# Mutations in a minibinder against a putative restriction endonuclease domain

The binder, a helical protein of 66 residues, covered a surface of strands and loops near the amino terminus of its target, a putative restriction endonuclease domain-containing protein from Bacilli. Nothing was measured in a laboratory: structures were computed, and each effect was judged from the modelled interface.

Target sequence: MEKAQHGRMYSYKDIQQWEGNWELIDGVPYLLASPSYIHQYVVGELHLALAPYFKARGCHLILSPFDVQFDTDNNEEEAQTVVQPDLFVICNVNQLKKNRVQGAPDLVIEVLSASTGIKDRNQKYYLYETNGVKEYWMVDPSNRTIEVIGLEDGRFQKRAVFGPKDVLTSFLYPDLAISLNSILHMDDVE

Starting binder sequence: MSEELQEFFSLNPDIYQLMAKNGLIQDADFYDMLLEKLKAIRGLSPEERHKIALEAVEAYIKEKQQ

Structure prediction before any mutation:
Amino acid sequence: MEKAQHGRMYSYKDIQQWEGNWELIDGVPYLLASPSYIHQYVVGELHLALAPYFKARGCHLILSPFDVQFDTDNNEEEAQTVVQPDLFVICNVNQLKKNRVQGAPDLVIEVLSASTGIKDRNQKYYLYETNGVKEYWMVDPSNRTIEVIGLEDGRFQKRAVFGPKDVLTSFLYPDLAISLNSILHMDDVE
Amino acid sequence: MSEELQEFFSLNPDIYQLMAKNGLIQDADFYDMLLEKLKAIRGLSPEERHKIALEAVEAYIKEKQQ
């Protein structure tokens, strides 16, 4: 019988050896669920809509799985806050390492699943806010919404909500405009 | 995998590793057994829940190997 591990903090080195897909937040591991078809469809549609915009600007639009390390005071092995956003954007190539991004991306996009709880949404919201992510999109395929949230003075203070018939606009990228009807309307069949 | 099972495995990664290493990731009867056990012990401390669940998983693995 192995000892209980409650209260133990884990590092990136630890979770890299584990079966399954894991995130770390302040040394606490979280098992990631396998994505649904709807999740993957929406991620793919977002990538198609966004990739030309960011490529034209020399930014990197990156898809999960790929790690983002927020606790940049720690070296790779000792990192304790490492997550895998569904999509994210880096315009500063110095943040890009072989196996991870160091520090906050400019834009983070999370596509919520049916299993995503309110506590989990709040945890990610505060993680991204406190680490200085400049813009955060919460995409909810079930309700067919995208909530766009912008950082101002260290806080998520700008907010807009878009539905399937809207053109999404961004606070951080004022000339970005994407039509949402194909992105949010695909799942007429459950 | 239910939200309750996913949360439990996040709190008990050693049990998830034991399950995965013993080929149980796609074993529906295992998930049904474990979820029923977890429902019965919801009121116990995290340490007690870990011990009871670990024993149940080890017993399941032992029975399956026979």
């Amino acid at each position: 019988m192995e000892k209980a591990q409650h209260g133990r903090m884990y590092s990136y080195k630890d979770i890299q050896q584990w079966e399954g897909n894991w995130e770390l937040i302040d040394g606490v591991p979280y098992l990631l669920a396998s994505p649904s078809y709807i999740h993957q469809y929406v991620v793919g549609e977002l990538h198609l809509a966004l990739a030309p915009y960011f490529k034209a600007r020399g930014c990197h639009l990156i898809l999960s799985p790929f790690d983002v390390q927020f606790d940049t005071d720690n070296n790779e092995e000792e990192a304790q806050t490492v997550v895998q956003p569904d999509l994210f954007v880096i315009c500063n190539v110095n943040q890009l390492k072989k196996n991870r991004v160091q520090g906050a991306p400019d834009l983070v996009i999370e596509v919520l699943s049916a299993s995503t709880g309110i506590k989990d949404r709040n945890q990610k919201y505060y993680l991204y806010e406190t680490n200085g992510v400049k813009e955060y999109w919460m995409v909810d395929p079930s309700n067919r919404t995208i909530e766009v949230i912008g950082l101002e003075d260290g806080r998520f203070q700008k907010r807009a909500v878009f539905g399937p018939k809207d053109v999404l606009t961004s606070f951080l990228y004022p000339d970005l405009a994407i039509s949402l009807n194909s992105i949010l309307h695909m799942d007429d069949v459950e | 995998m239910s939200e309750e099972l996913q949360e439990f495995f996040s709190l008990n990664p050693d049990i998830y590793q034991l399950m995965a290493k013993n080929g149980l990731i796609q074993d529906a009867d295992f998930y049904d057994m474990l979820l029923e056990k977890l429902k019965a012990i919801r009121g116990l401390s995290p340490e007690e829940r870990h011990k009871i669940a670990l024993e149940a998983v080890e017993a399941y693995i032992k029975e399956k190997q026979q």

All mutations were in the binder. Each mutant was made from, and compared with, the current lead, initially the starting design.

## 1. Positions 9, 13 and 14

The first mutant changed phenylalanine 9 to leucine, proline 13 to isoleucine and aspartate 14 to alanine. Phe9 had rested on target Leu31, Pro13 had packed against target Tyr10, Trp18 and Trp22, and Asp14 had grazed target Gln5.

The predicted effect was strongly negative, and no reliable pose emerged. Proline's compact ring may suit that aromatic cluster better than a branched chain, although the three mutations could not be separated.

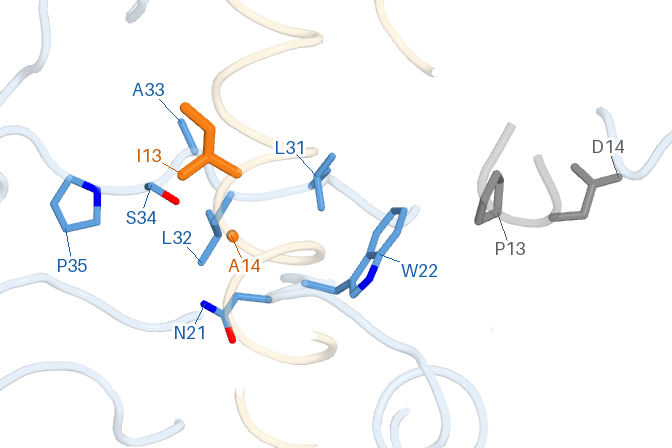
Proline 13 to isoleucine and aspartate 14 to alanine, overlaid on the earlier pose near target Trp22 and Leu31, with old side chains gray, new ones orange and target residues blue. Throughout, dashed lines are the polar contacts of just the one model drawn; the discussion ignores those that don't recur across predictions.

## 2. Position 17

A single mutation took glutamine 17 to leucine. In helix 2, Gln17 had lain against target Trp18 and Glu19 and hydrogen-bonded to the Glu19 backbone.

The model could not place this mutant confidently, and the predicted effect was large and negative. Leucine is similar in size but has no amide, so the loss of that hydrogen bond was a likely cause.

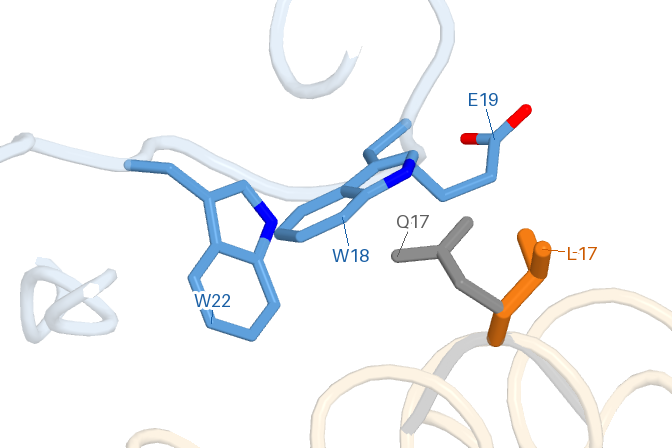
Glutamine 17 to leucine, overlaid on the earlier pose beside target Trp18, Glu19 and Trp22.

## 3. Positions 3, 12 and 17

This mutant combined glutamate 3 to phenylalanine, asparagine 12 to isoleucine and glutamine 17 to methionine. Glu3 had brushed target Ser115 and Gly117, while Asn12 and Gln17 had hydrogen-bonded to target His6 and the target's Glu19 backbone, respectively.

A strongly negative effect was predicted, with no dependable pose. Methionine has glutamine's reach but cannot donate a side-chain hydrogen bond, and neither can isoleucine, so two polar links were plausibly lost together.

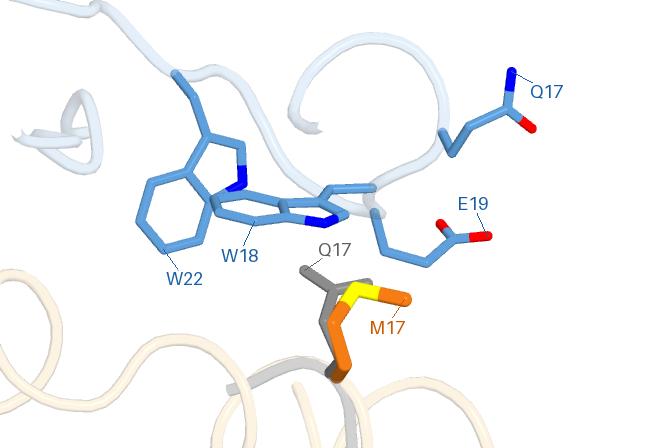
Glutamine 17 to methionine, overlaid on the earlier pose near target Trp18 and Glu19.

## 4. Positions 12, 16 and 50

The mutations were asparagine 12 to tyrosine, tyrosine 16 to tryptophan and histidine 50 to glutamine. Asn12 and His50 had both contacted target His6, and Tyr16 had packed on target Gly20, Trp22 and Leu31.

Together they had a large negative predicted effect and left the binder's placement uncertain. The two enlarged side chains may have crowded the interface.

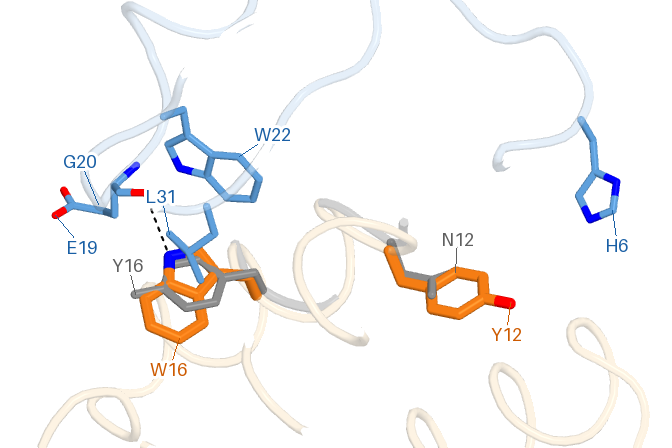
Tyrosine 16 to tryptophan and asparagine 12 to tyrosine, with target His6, Trp22 and Leu31.

## 5. Positions 6, 17 and 55

Here the changes were glutamine 6 to asparagine, glutamine 17 to aspartate and glutamate 55 to leucine. Gln6 had touched target Ala33 and hydrogen-bonded to the target's Leu31 backbone, Gln17 had bonded to its Glu19 backbone, and Glu55 had made no lasting contact.

The predicted effect was sharply negative, without a trustworthy pose. Shortening both glutamines may have put their partners out of reach, and aspartate would bring a negative charge close to target Glu19.

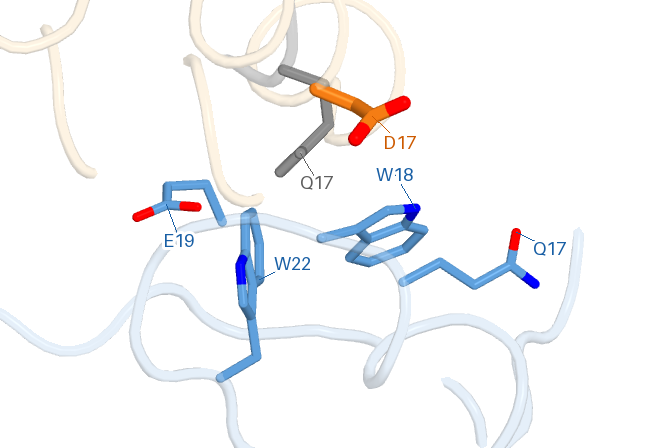
Glutamine 17 to aspartate, with target Trp18, Glu19 and Trp22.

## 6. Positions 3, 6 and 47

This mutant carried glutamate 3 to aspartate, glutamine 6 to leucine and glutamate 47 to aspartate. The glutamates had only skimmed the target, Glu3 at Ser115 and Gly117 and Glu47 at His6. Gln6 had contacted target Ala33 and the Leu31 backbone.

The predicted effect was positive, and the mutant became the current lead. Leu6 gave up the hydrogen bond but packed on target Leu31 and Ala33, a nonpolar pair suited to an aliphatic side chain. Asp47 gained a hydrogen bond to target His6, while Asp3 stayed marginal. Either new interaction could have contributed.

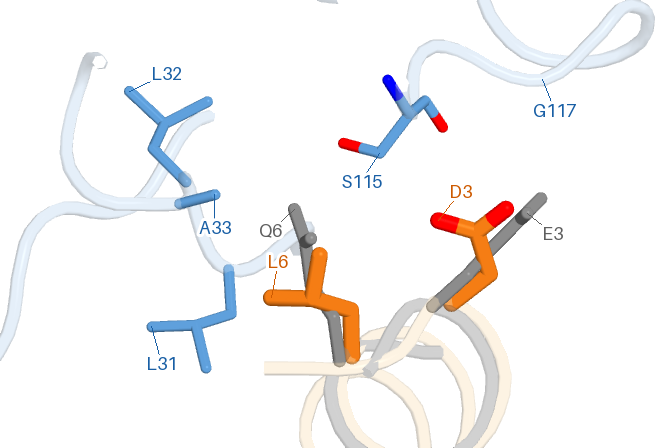
Glutamine 6 to leucine and glutamate 3 to aspartate, with target Leu31, Ala33 and Ser115.

## 7. Positions 6, 13 and 17

Three aromatic residues were introduced: leucine 6 to tyrosine, proline 13 to tryptophan and glutamine 17 to phenylalanine. On the target, Leu6 had covered Leu31 and Ala33, Pro13 had met Trp18 and Trp22, and Gln17 had engaged Trp18 and Glu19.

For this combination the predicted effect was strongly negative, and no convincing pose was found. The rings probably needed more room than was available, and Phe17 lacked glutamine's amide.

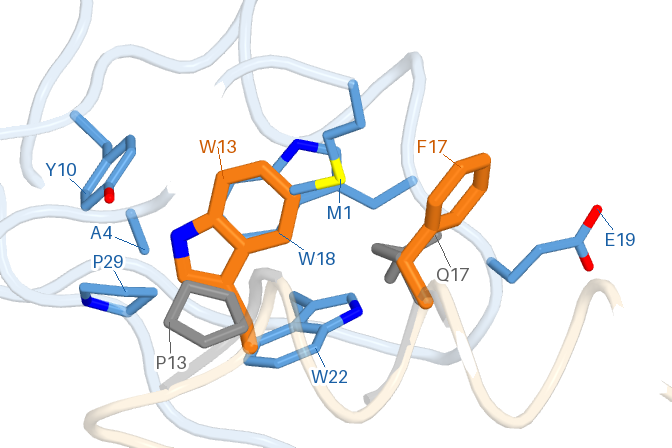
Proline 13 to tryptophan and glutamine 17 to phenylalanine, overlaid on the earlier pose near target Tyr10, Trp18 and Trp22.

## 8. Positions 3, 6 and 9

Helix 1 received aspartate 3 to serine, leucine 6 to phenylalanine and phenylalanine 9 to isoleucine. Asp3 had grazed target Ser115, and Leu6 and Phe9 had shared target Leu31, with Leu6 also reaching Ala33.

A large negative effect was predicted. Phe6 kept both partners, but Ile9 only skimmed target Trp22 and Leu31, and Ser3 made no stable contact. Binder Ser10 also lost its hydrogen bond to the target's Leu31 backbone, suggesting that the helix sat less well against this strand.

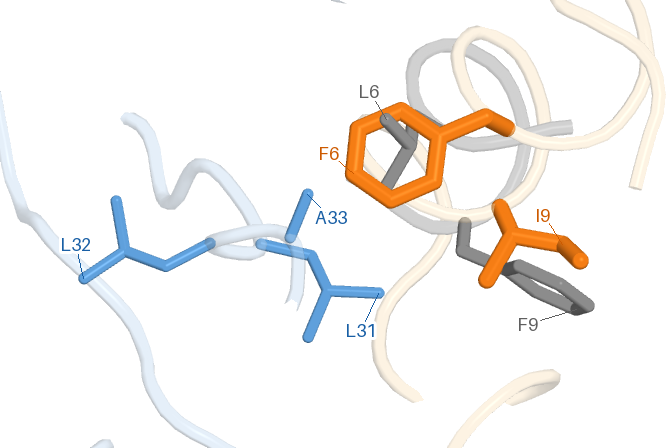
Leucine 6 to phenylalanine and phenylalanine 9 to isoleucine, with target Leu31, Leu32 and Ala33.

## 9. Positions 6, 11 and 14

The mutant combined leucine 6 to phenylalanine, leucine 11 to tyrosine and aspartate 14 to asparagine. Leu6 had packed on target Leu31 and Ala33, Leu11 had brushed target His6, and Asp14 had rested on target Ala4.

No pose was well supported, and the predicted effect was heavily negative. Phe6 had now appeared in two poorer mutants, hinting at excess bulk, although it was accompanied by other mutations each time.

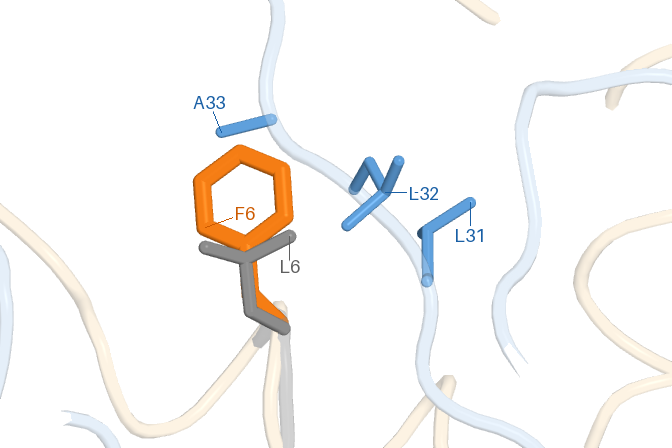
Leucine 6 to phenylalanine, overlaid on the earlier pose beside target Leu31 and Ala33.

## 10. Positions 11, 19 and 40

The changes were leucine 11 to alanine, methionine 19 to alanine and alanine 40 to lysine. Leu11 had lightly touched target His6, and the other two had no persistent target contact.

This set had a positive predicted effect and was carried forward as the current lead. Ala11 just reached target Ala4, while Ala19 and Lys40 still had no steady partner. These contacts did not explain the gain.

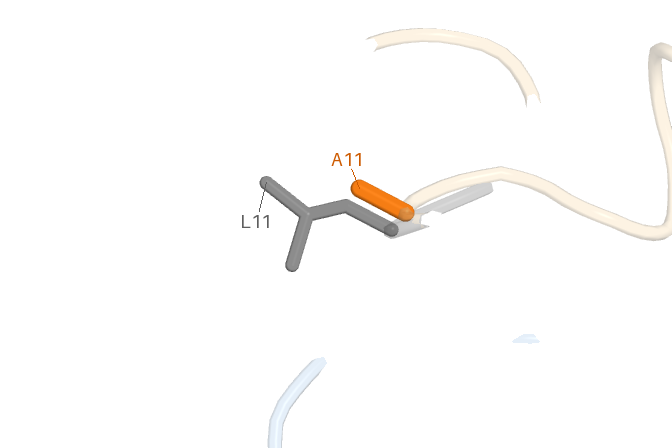
Leucine 11 to alanine, with no target residue near enough to be drawn.

## 11. Position 16

The sole mutation was tyrosine 16 to alanine. The tyrosine had spanned target Gly20, Trp22 and Leu31.

Its predicted effect was strongly negative. Ala16 retained only target Trp22, and binder Met1 lost its contact with target Leu31. A methyl group apparently could not replace a ring that bridged these hydrophobic residues.

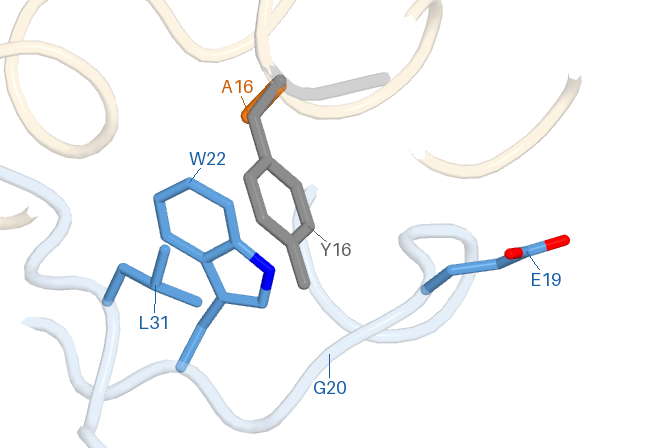
Tyrosine 16 to alanine, with target Gly20, Trp22 and Leu31.

## 12. Positions 3, 6 and 16

This mutant changed aspartate 3 to asparagine, leucine 6 to phenylalanine and tyrosine 16 to histidine. In the current lead, Asp3 had hydrogen-bonded to target Ser115, Leu6 had covered target Leu31 and Ala33, and Tyr16 had lain across target Gly20, Trp22 and Leu31.

The prediction was a large negative effect, with the pose unresolved. Histidine's smaller, more polar ring may have covered the patch poorly, though Phe6 or Asn3 could also have been responsible.

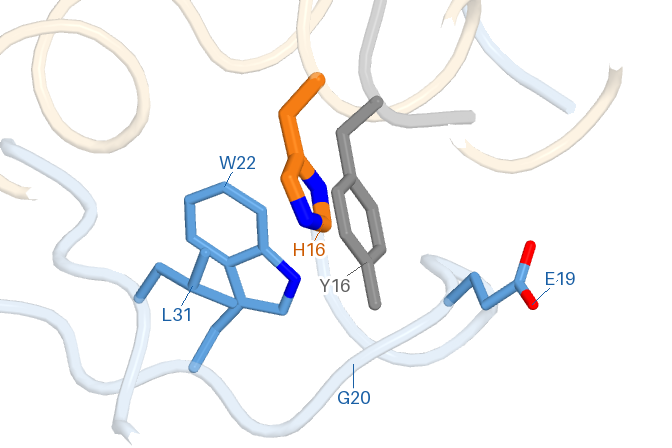
Tyrosine 16 to histidine, with target Gly20, Trp22 and Leu31.

## 13. Positions 6, 9 and 47

Three side chains were made smaller: leucine 6 to valine, phenylalanine 9 to leucine and aspartate 47 to alanine. Leu6 and Phe9 had packed on target Leu31, Leu6 also on Ala33, and Asp47 had hydrogen-bonded to target His6.

The predicted effect proved strongly negative. Val6 scarcely reached its two partners and Ala47 lost target His6, although Leu9 still packed on target Leu31 and binder His50 gained target Gln5. Thinner packing and the missing hydrogen bond were both plausible causes.

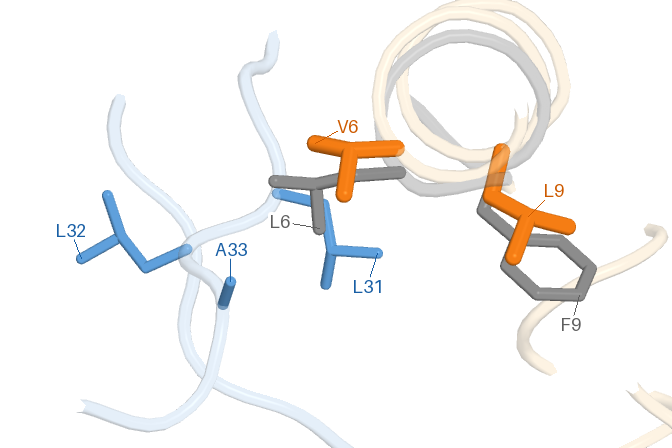
Leucine 6 to valine and phenylalanine 9 to leucine, with target Leu31 and Ala33.

## 14. Position 46

One mutation was made in helix 4, proline 46 to phenylalanine. Pro46 had packed against target His6.

A positive effect was predicted, making this mutant the current lead. Phe46 extended across target Ala4, Gln5 and His6. Binder Pro13 gained target Met1, while binder Asp14 gained target Lys3 and a hydrogen bond to the Ala4 backbone. The broad ring probably helped settle the target's amino-terminal loop against the binder.

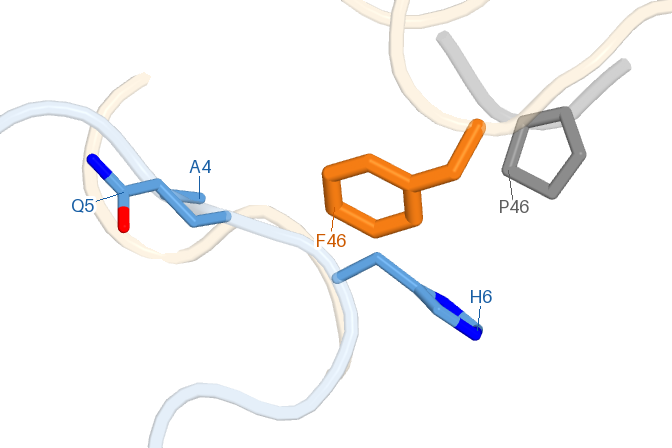
Proline 46 to phenylalanine, with target Ala4, Gln5 and His6.

## 15. Positions 13, 17 and 50

The mutations were proline 13 to valine, glutamine 17 to serine and histidine 50 to tryptophan. On the target, Pro13 had contacted Met1, Tyr10, Trp18 and Trp22, Gln17 had engaged Met1, Trp18 and Glu19, and His50 had touched Lys3.

Their combined predicted effect was large and negative. Val13 lost target Tyr10, and Ser17, probably too short for the backbone hydrogen bond, only grazed target Met1. Trp50 kept target Lys3, and a new salt bridge from binder Asp47 to that lysine did not compensate.

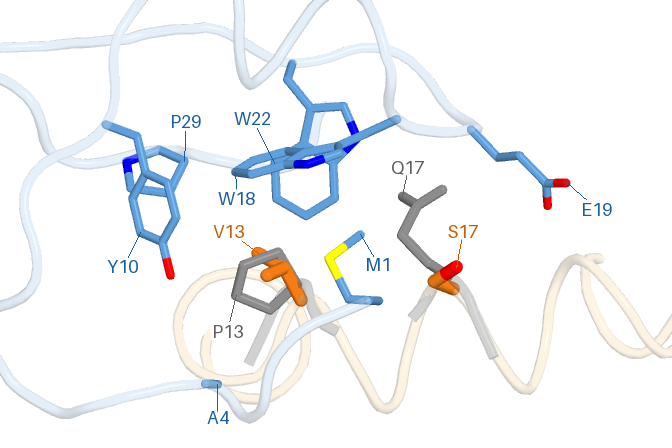
Proline 13 to valine and glutamine 17 to serine, with target Tyr10, Trp18, Glu19 and Trp22.

## 16. Positions 14, 46 and 50

This mutant carried aspartate 14 to glutamate, phenylalanine 46 to arginine and histidine 50 to asparagine. All three had held the target's amino-terminal loop: Asp14 at Met1, Lys3 and Ala4, Phe46 from Ala4 to His6, and His50 at Lys3.

The predicted effect was strongly negative, and the pose moved. Arg46 hydrogen-bonded to the target's Gln5 backbone, but Glu14 and Asn50 had no stable partners, and binder Pro13 and Gln17 lost target Met1. One polar link seemingly could not replace packing along the loop.

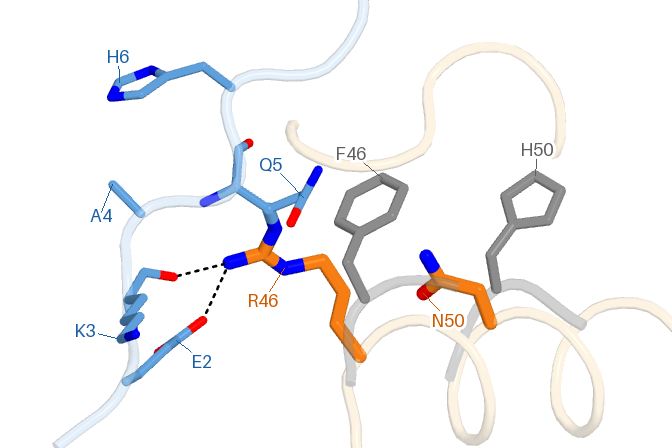
Phenylalanine 46 to arginine and histidine 50 to asparagine, with target Lys3, Ala4, Gln5 and His6.

## 17. Positions 11, 14 and 16

The changes were alanine 11 to glutamate, aspartate 14 to phenylalanine and tyrosine 16 to phenylalanine. Ala11 had grazed target Ala4, Asp14 had contacted target Met1 and Lys3 and bonded to the Ala4 backbone, and Tyr16 had packed on target Trp22 and Leu31.

A large negative predicted effect came with a shifted pose. Phe16 preserved both contacts, but Glu11 had none and Phe14 packed on target Tyr10 instead of its former partners. Binder Pro13 lost target Met1 and Tyr10, and binder Gln17 lost target Met1. This pattern pointed more toward position 14 than toward the missing tyrosine hydroxyl.

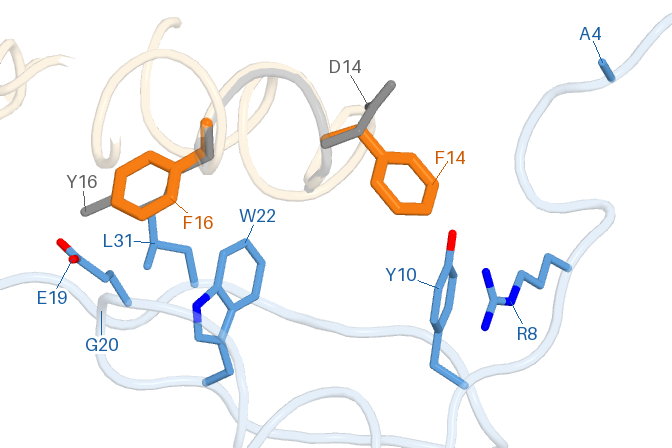
Tyrosine 16 to phenylalanine and aspartate 14 to phenylalanine, with target Ala4, Tyr10, Trp22 and Leu31.

## The final design and what the target favored

Mutant 14 was the best overall, with a confidently modelled interface and a large positive predicted effect relative to the start. Its changed residues were Asp3, Leu6 and Asp47 from mutant 6, Ala11, Ala19 and Lys40 from mutant 10, and Phe46.

Final binder sequence: MSDELLEFFSANPDIYQLAAKNGLIQDADFYDMLLEKLKKIRGLSFDERHKIALEAVEAYIKEKQQ

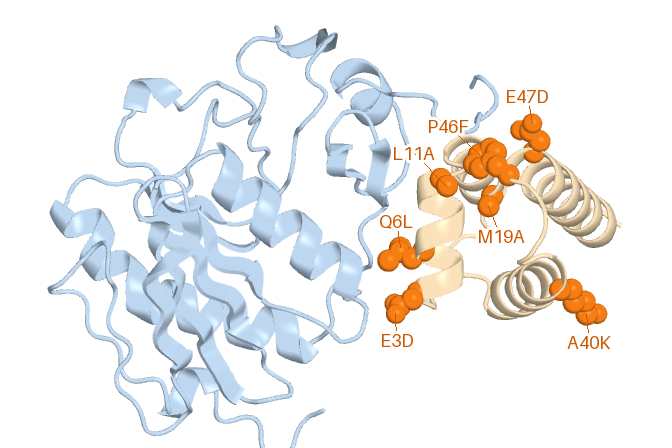
The final complex, with the target pale blue, the binder pale orange and side chains that differ from the start as orange spheres.

The predictions favored hydrophobic cover of target Leu31 and Ala33, supplied by binder Leu6 and Phe9 with help from binder Met1, alongside a hydrogen bond from binder Ser10 to the Leu31 backbone. In helix 2, they favored compact Pro13 against the target's aromatic cluster, a ring such as Tyr16 across target Trp22 and Leu31, and a glutamine at 17 to reach the target's Glu19 backbone. The target's amino-terminal loop was best served by binder Phe46, Asp14 and His50.

Single mutations gave the firmest evidence, supporting Tyr16, Gln17 and Phe46. Combined mutations argued more tentatively against aromatic or shorter side chains at 6, aliphatic ones at 9, larger ones at 13 and replacement of Asp14. Above all, the predictions favored keeping the ring at 16 and the amide at 17, and disfavored trimming the first to alanine or making the second nonpolar.